User: A tryptophan stands out among the basic side chains at this site on an RNA-binding S4 domain-containing protein, the target for a 73-residue minibinder.

Target sequence: MSTRIDAWVWSVRLFKTRSAAAEACRAGHVKLNDATVKPAQAVSVGDTVRAWVNHREYVYEVTALVSKRVGAPVARQCYIDHSPPPPSKELLSSIPQRDRGAGRPTKKERRETDRLRGRA

Starting binder: SLYEKMERFFAENYSENAEDYESIKRFLEAHGREFSSLADIRARIDGIEDEALKDAFSDFFEDFKDAYEEENQ

This is the structural model for those sequences.
Amino acid sequence: MSTRIDAWVWSVRLFKTRSAAAEACRAGHVKLNDATVKPAQAVSVGDTVRAWVNHREYVYEVTALVSKRVGAPVARQCYIDHSPPPPSKELLSSIPQRDRGAGRPTKKERRETDRLRGRA
Amino acid sequence: SLYEKMERFFAENYSENAEDYESIKRFLEAHGREFSSLADIRARIDGIEDEALKDAFSDFFEDFKDAYEEENQ
């Protein structure tokens, strides 16, 4: 009944490889019920999985456990998708979260035009 | 054998409904008995012309390699 979080997120296709899923967990890019996780941590039905992938936040409520990589239609049956809309191009030019409180364009001086426009 | 370990890893980790299942399975069946080492497999993957197959098999191989190296210490 229990499945490792790194296996689950890979099985439902949030990550291309199991290794990438494990690294994302270690880097703090995957959260389980609002807490960072170790790759081996168990996930349960009803848990909320939050992940940052490709500049987008995914929020999945677990409805079934799987540990094999499945096709996209089957994967969608394993969770309820609560993800916010994908980021706009402003996100690609600024910073993913609103973590910079205010004002300050973030880095040091003035590279303002650097919108990531340059890109991401 | 290396082939037998890869085939088992594939069967244990991929559902037949996965989109890349058939391409990985076919490549493994067609070439797997000739695999002589992890380096050999990497070289064969680098030579694949079909980019979708190359990407899918490369992803599969990297996960297999990690599991294989962990098991052999």
């Amino acid at each position: 009944m229990s499945t490792r979080i790194d296996a689950w997120v890979w099985s439902v296709r949030l990550f291309k490889t199991r290794s990438a899923a494990a690294e994302a967990c270690r880097a703090g890019h995957v959260k389980l019920n609002d807490a960072t996780v170790k790759p081996a941590q168990a996930v349960s039905v009803g848990d909320t999985v939050r992940a940052w992938v490709n500049h987008r936040e995914y929020v999945y409520e677990v409805t079934a456990l799987v540990s094999k990589r499945v096709g996209a239609p089957v994967a969608r049956q394993c969770y309820i998708d609560h993800s916010p809309p994908p980021p706009s191009k402003e996100l690609l030019s600024s910073i993913p979260q609103r973590d910079r409180g205010a004002g300050r364009p973030t880095k040091k001086e003035r590279r303002e035009t650097d919108r990531l426009r340059g890109r991401a | 054998s290396l082939y037998e370990k890869m085939e088992r890893f594939f069967a244990e980790n991929y559902s037949e409904n996965a989109e890349d299942y058939e391409s990985i399975k076919r490549f493994l069946e067609a070439h797997g008995r000739e695999f002589s080492s992890l380096a050999d497999i990497r070289a064969r993957i680098d030579g694949i012309e079909d980019e979708a197959l190359k990407d899918a098999f490369s992803d599969f191989f990297e996960d297999f390699k990690d599991a294989y190296e962990e098991e052999n210490q």

How do they meet?

Expert: The binder's first helix and following loop run along target Lys68 to Val74, near Trp10 and Arg13. Its fourth helix lies against target Lys16 to Ser19. All structures and binding outcomes here are computational estimates, with no measurement behind them.

User: What does Asn17Asp/Glu62Asp do to the binder? Its loop residue Asn17 hydrogen-bonds to the backbone of target Gly71 and touches Val74, while Glu62 has no lasting partner.

Expert: The calculation favors it, making it the working design. Asp17 keeps those contacts and adds target Val70; Asp62 remains unengaged. Extra negative charge may suit this basic site, though neither substitution is isolated.

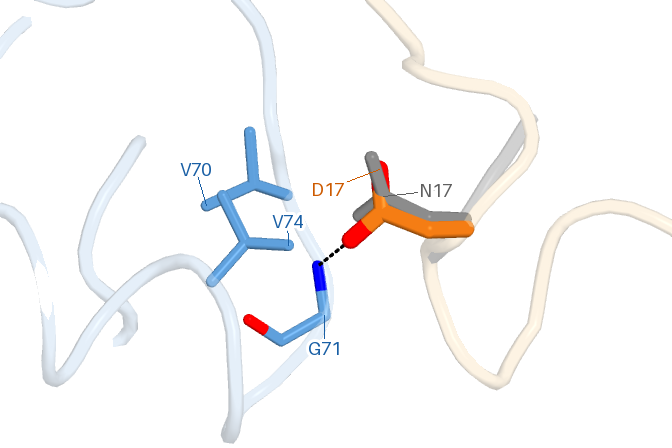
Asn17Asp beside target Val70, Gly71 and Val74, with the old side chain gray, the new orange and target residues blue. Here and below, any dashes link polar atoms that lie close in one sampled model; a bond that most other predictions lack is treated as absent in the text.

User: And Asp20Glu/Asp59Tyr/Asp63Met? Asp20, in helix two, has no partner. In helix four, Asp59 pairs with target Lys16 and touches Thr17; Asp63 lies against Thr17 and Arg18, hydrogen-bonding to Ser19 and the Arg18–Ser19 backbone.

Expert: It is predicted to bind more tightly, and all three carry forward. Glu20 forms salt bridges with target Arg13 and Arg69. Tyr59 rests on Lys16 and Thr17, hydrogen-bonding to the lysine. Met63 trades the hydrogen bonds for packing against Trp10, Thr17 and Arg18. Longer reach and nonpolar burial could both contribute.

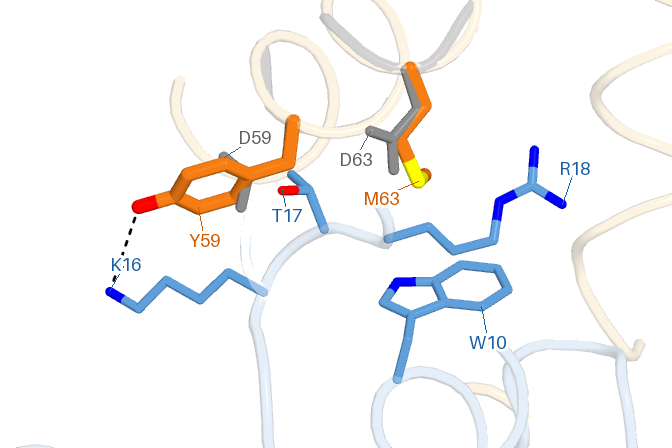
Asp63Met and Asp59Tyr near target Trp10, Lys16, Thr17 and Arg18, with the old binder overlaid on the new pose.

User: What about Leu2Met/Phe9Leu in helix one? Leu2 is off the interface, and Phe9 only grazes target Arg18.

Expert: This is favored and becomes the working design. Neither new residue holds the target, so the effect may be indirect. Binder Asn13 now touches target Trp10, and Asp62 touches Thr17 and hydrogen-bonds to Ser19. Meanwhile, binder Met63 loses Thr17 and Asp66 loses its Ser19 bond.

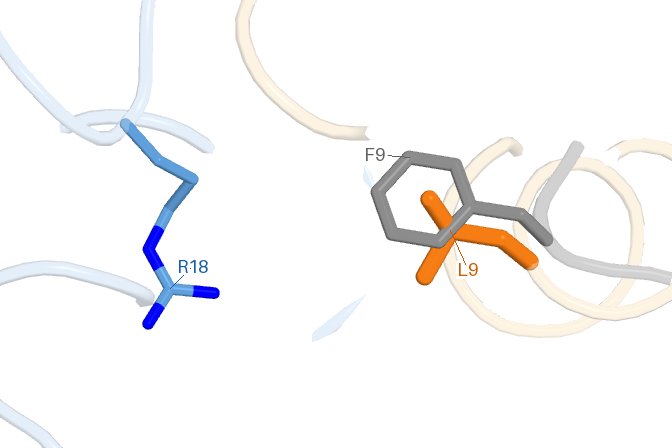
Phe9Leu near target Arg18.

User: How does Glu19Pro/Asp46Glu fare? Loop residue Glu19 pairs with target Arg13, touches Gly71 and hydrogen-bonds to the Ala72 backbone. Asp46, in helix three, contacts nothing on the target.

Expert: Predicted binding is essentially unchanged, so the working design stays. Pro19 simply leans on target Arg13, and Glu46 is unengaged. The lost salt bridge seems dispensable, perhaps because binder Glu20 also serves that arginine.

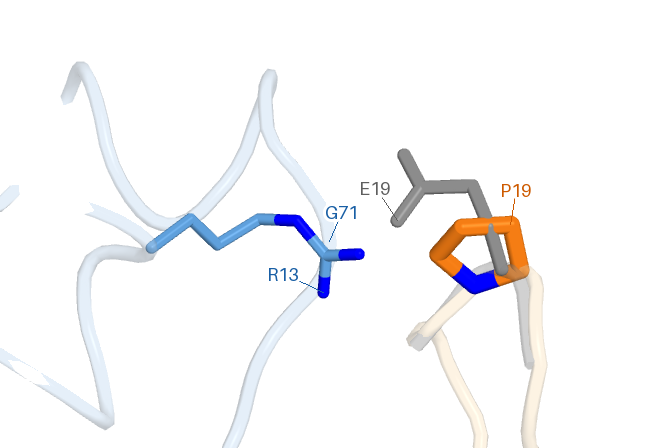
Glu19Pro near target Arg13 and Gly71, with the old binder overlaid on the new pose.

User: And Asp17Glu/Asp62Asn? Asp17 meets target Val70, Gly71 and Val74; Asp62 meets Thr17 and Ser19.

Expert: The calculation strongly disfavors it and finds no reliable arrangement of the complex. Lengthening the loop's acid or neutralizing the helix's could be responsible.

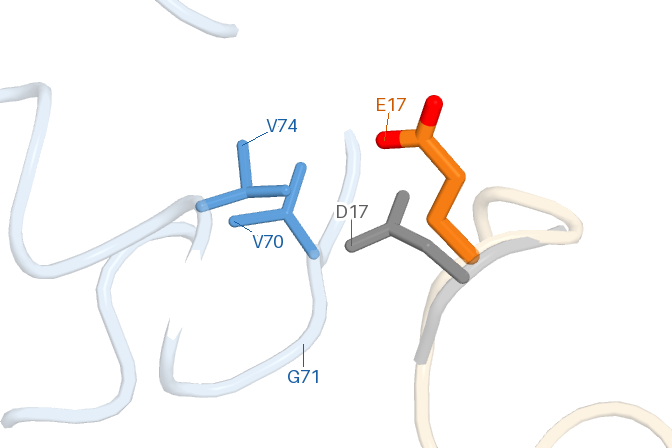
Asp17Glu beside target Val70, Gly71 and Val74.

User: What of Glu12Tyr/Tyr14Trp? Glu12 brushes target Lys68, and Tyr14 lies against Trp10 and Arg69.

Expert: It is predicted to bind much more weakly. Both replacements keep the same partners, but binder Asp62 loses target Thr17 and Ser19. Bulkier rings may shift how the binder sits.

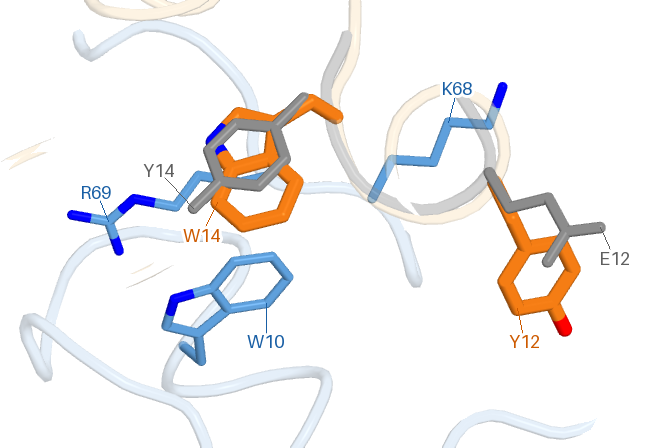
Tyr14Trp and Glu12Tyr near target Trp10, Lys68 and Arg69.

User: Asp17Asn/Tyr59Glu removes the charge beside target Gly71 and replaces the ring covering Lys16 and Thr17. What happens?

Expert: It is heavily disfavored, with no trustworthy pose. Glutamate could in principle pair with target Lys16, but lacks tyrosine's broad packing face. Undoing Asp17 may also cost something.

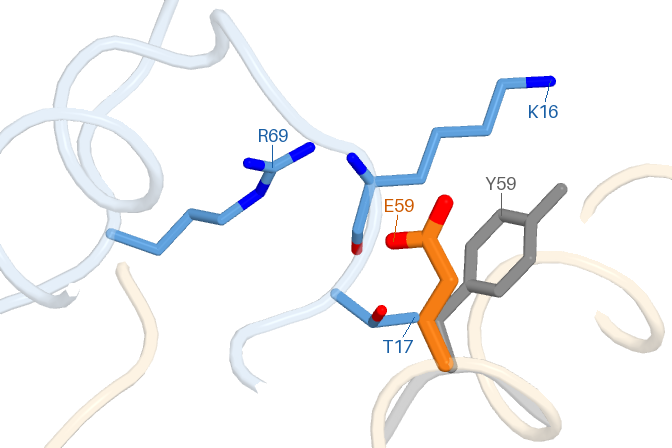
Tyr59Glu near target Lys16, Thr17 and Arg69, with the variant overlaid on the earlier pose.

User: And Glu19Pro/Leu28Ile/Asp55Glu? Glu19 meets target Arg13, Gly71 and Ala72, while Leu28 and Asp55, in helices two and four, have no target partners.

Expert: The calculation is indifferent, and none is kept. Pro19 again rests on target Arg13, Glu55 skims Lys16, and Ile28 stays off the interface. This reinforces that binder position 19 need not be acidic.

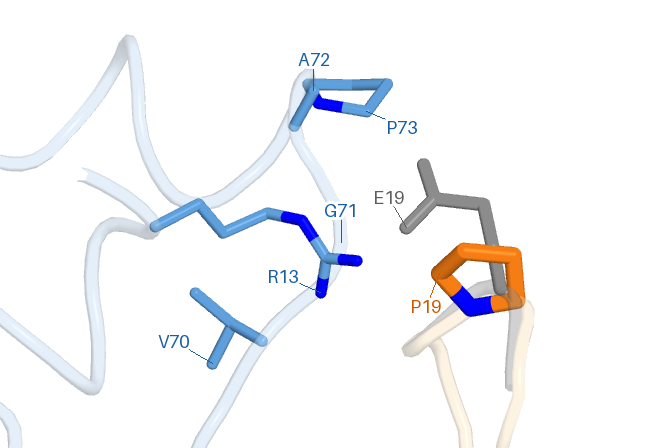
Glu19Pro beside target Arg13 and the Val70–Pro73 stretch.

User: How about Arg8Lys/Phe27Ala, in helices one and two? Neither original residue holds the target.

Expert: Predicted binding is far weaker. The replacements also make no contact, yet binder Asp62 loses target Thr17 and Met63 loses Arg18, while Asp66 regains Ser19. Removing a phenylalanine might loosen the binder's core, though the contacts cannot establish that.

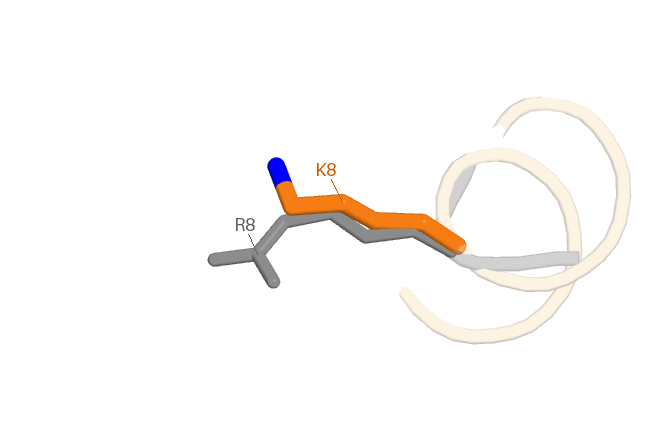
Arg8Lys, with no target residue close enough to draw.

User: And Asp17Asn/Glu20Asp/Met63Ala? Asp17 lies by target Gly71, Glu20 bridges Arg13 and Arg69, and Met63 contacts Trp10 and Arg18.

Expert: This is strongly disfavored, and its placement is uncertain. It removes a charge, shortens an acid and strips away nonpolar surface, any of which might matter.

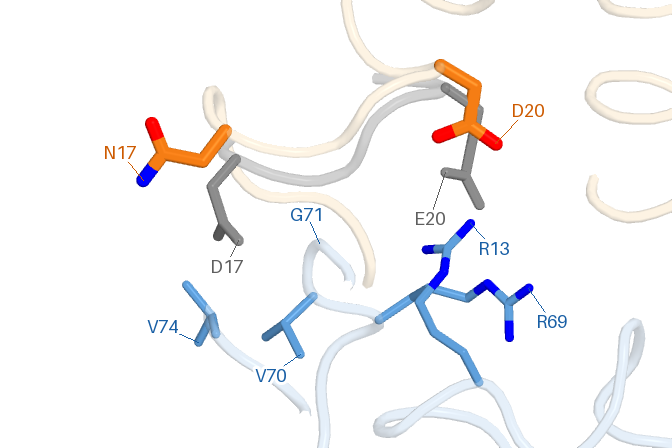
Asp17Asn and Glu20Asp near target Arg13, Arg69, Val70, Gly71 and Val74, with the variant overlaid on the earlier pose.

User: What does Asp17Glu/Glu19Gln do? Asp17 meets target Val70, Gly71 and Val74; Glu19 meets Arg13, Gly71 and Ala72.

Expert: It is predicted to bind far more weakly. Glu17 keeps target Val74 and a backbone bond to Gly71, but loses Val70. Gln19 keeps its partners, with a hydrogen bond replacing the salt bridge. Binder Met63 loses target Arg18, and Asp66 regains Ser19. Since position 19 tolerates proline, the longer Glu17 is the likelier cause.

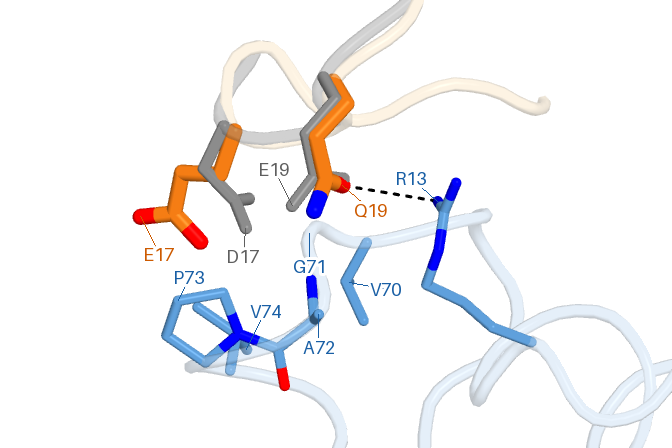
Glu19Gln and Asp17Glu near target Arg13 and the Val70–Val74 stretch.

User: And Ala11Leu/Leu28Ile? Ala11, in helix one, hydrogen-bonds through its backbone to target Lys68; Leu28 is off the interface.

Expert: The calculation favors it, and both join the working design. Leu11 keeps the backbone bond and Ile28 gains no partner, so the contacts leave the gain unexplained. Better packing within the binder is one possibility.

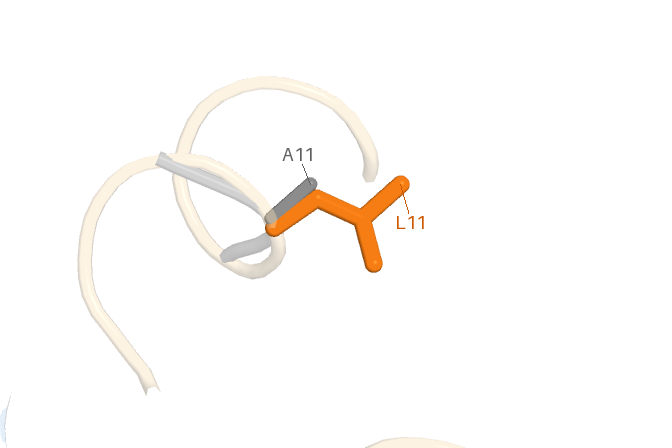
Ala11Leu, with no target residue close enough to draw.

User: What about Ala18Asp/Met63Glu? Loop residue Ala18 sits against target Val70, and Met63 against Trp10 and Arg18.

Expert: It is sharply disfavored, without a dependable pose. Both substitutions put charge against nonpolar groups, which may be costly even on a basic target.

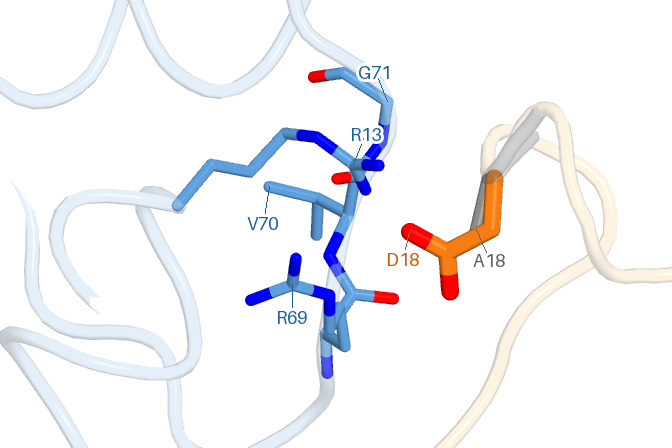
Ala18Asp near target Arg13, Arg69, Val70 and Gly71, with the variant overlaid on the earlier pose.

User: And Glu12Asp/Met63Val? Glu12 grazes target Lys68, while Met63 spans Trp10 and Arg18.

Expert: Much weaker binding is predicted. Asp12 still grazes target Lys68, and Val63 keeps Trp10 but loses Arg18, although binder Asp62 gains backbone bonds to target Arg18 and Ser19. Valine may lack methionine's reach, and both replacements tend to suit helices less well.

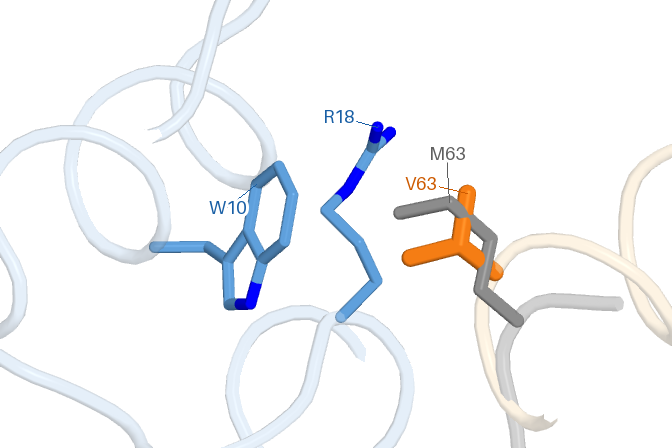
Met63Val beside target Trp10 and Arg18.

User: How does Asn13Phe/Ala18Leu fare? Asn13 shares a backbone hydrogen bond with target Arg69, and Ala18 touches Val70.

Expert: The calculation strongly disfavors it and cannot place it with confidence. Larger side chains may crowd the close approach that backbone pairing needs.

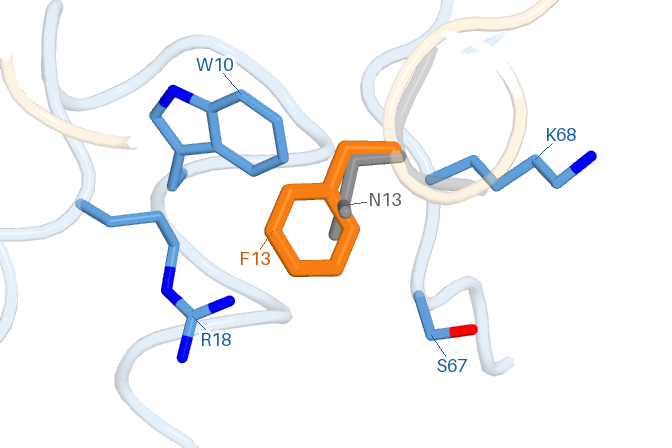
Asn13Phe near target Trp10, Arg18, Ser67 and Lys68, with the variant overlaid on the earlier pose.

User: And Asp17Val/Glu20Tyr? These acids meet target Val70, Gly71 and Val74, and Arg13 and Arg69, respectively.

Expert: It is predicted to bind much more weakly, with no credible pose. Neither replacement can form salt bridges, so the binder probably complements this basic patch poorly.

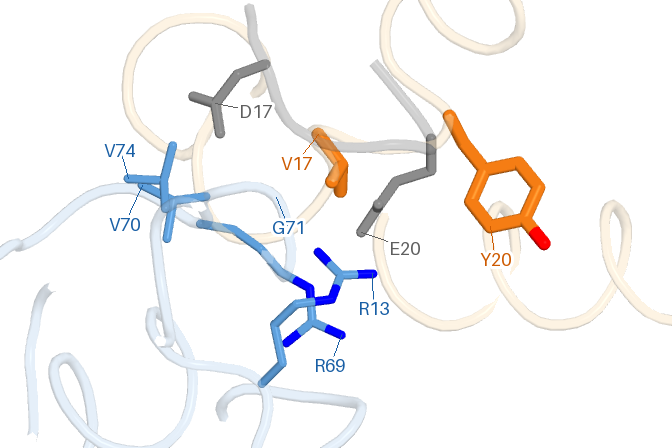
Asp17Val and Glu20Tyr near target Arg13, Arg69, Val70, Gly71 and Val74, with the variant overlaid on the earlier pose.

User: What of Tyr14Ile/Ser15Asp? Tyr14 contacts target Trp10 and Arg69; Ser15 pairs with the Arg69 backbone and touches Val70.

Expert: This is heavily disfavored, and no convincing complex emerges. Isoleucine lacks a flat ring to lay against tryptophan and arginine, while aspartate may fit badly beside valine.

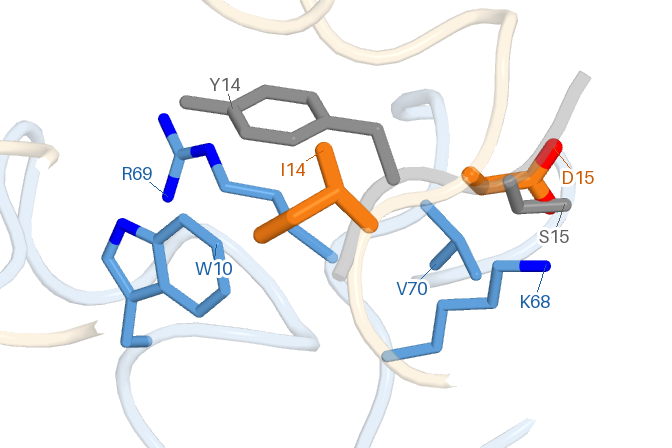
Ser15Asp and Tyr14Ile near target Trp10, Lys68, Arg69 and Val70.

User: And Asn13Tyr/Ala18Ile/Asp62Gly? Asn13 meets the target's Arg69 backbone, Ala18 meets Val70, and Asp62 meets Thr17 and Ser19.

Expert: Far weaker binding is predicted, with the pose unresolved. Bulk at binder positions 13 and 18 may again interfere, and glycine both removes a hydrogen-bonding side chain and may loosen helix four.

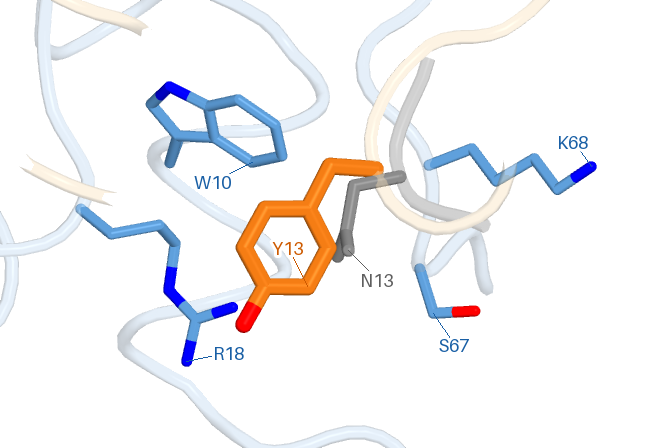
Asn13Tyr near target Trp10, Arg18, Ser67 and Lys68, with the variant overlaid on the earlier pose.

User: What about Glu12Trp/Tyr14Trp/Ser15Gln? Glu12 brushes target Lys68, Tyr14 contacts Trp10 and Arg69, and Ser15 meets Arg69 and Val70.

Expert: The calculation strongly disfavors it and gives no reliable pose. All three side chains grow, possibly overfilling a closely paired stretch.

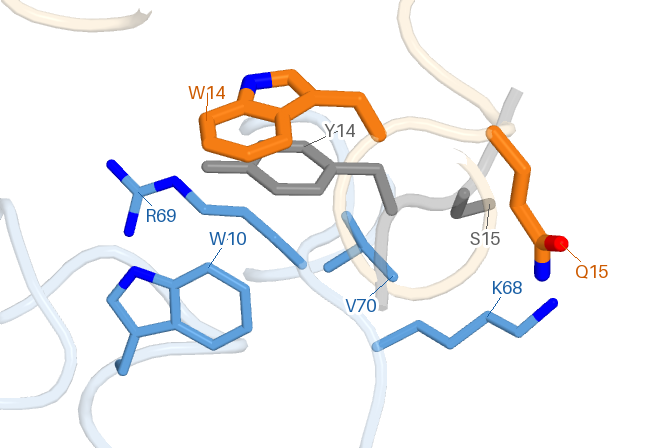
Ser15Gln and Tyr14Trp near target Trp10, Lys68, Arg69 and Val70, with the variant overlaid on the earlier pose.

User: Which design comes out best overall?

Expert: The one carrying Leu2Met/Phe9Leu/Ala11Leu/Asn17Asp/Asp20Glu/Leu28Ile/Asp59Tyr/Glu62Asp/Asp63Met. It is predicted to bind far more tightly than the starting binder, with a confidently modelled interface.

Final binder: SMYEKMERLFLENYSEDAEEYESIKRFIEAHGREFSSLADIRARIDGIEDEALKDAFSYFFDMFKDAYEEENQ

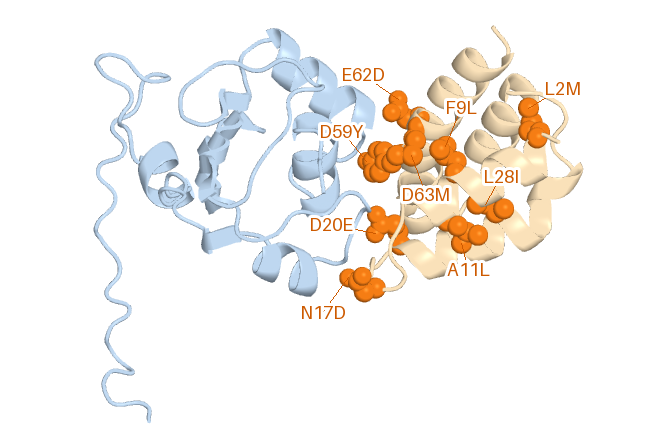
The whole final complex, with the target pale blue, the binder pale orange and side chains differing from the start as orange spheres.

User: So what does this target want from a binder?

Expert: The predictions favor a close fit along its Lys68–Val74 loop. Binder positions 11, 13 and 15 supply backbone hydrogen bonds, with compact side chains at 13, 15 and 18. Tyr14 lies against target Trp10 and Arg69, a short acid at binder position 17 sits by target Gly71, and a longer acid at 20 reaches target Arg13 and Arg69. Binder position 19 is more forgiving.

On helix four, they favor tyrosine at 59 over target Lys16 and Thr17, a long, flexible nonpolar side chain at 63 against target Trp10 and Arg18, and aspartates at 62 and 66 beside target Ser19.

Because substitutions come in groups, these individual preferences remain inferences. The calculations argue against enlarging side chains along the paired backbone, putting charge on nonpolar contacts, shortening Met63, removing the acids at 17 and 20, or trimming large residues such as the binder's Phe27 just because they miss the target.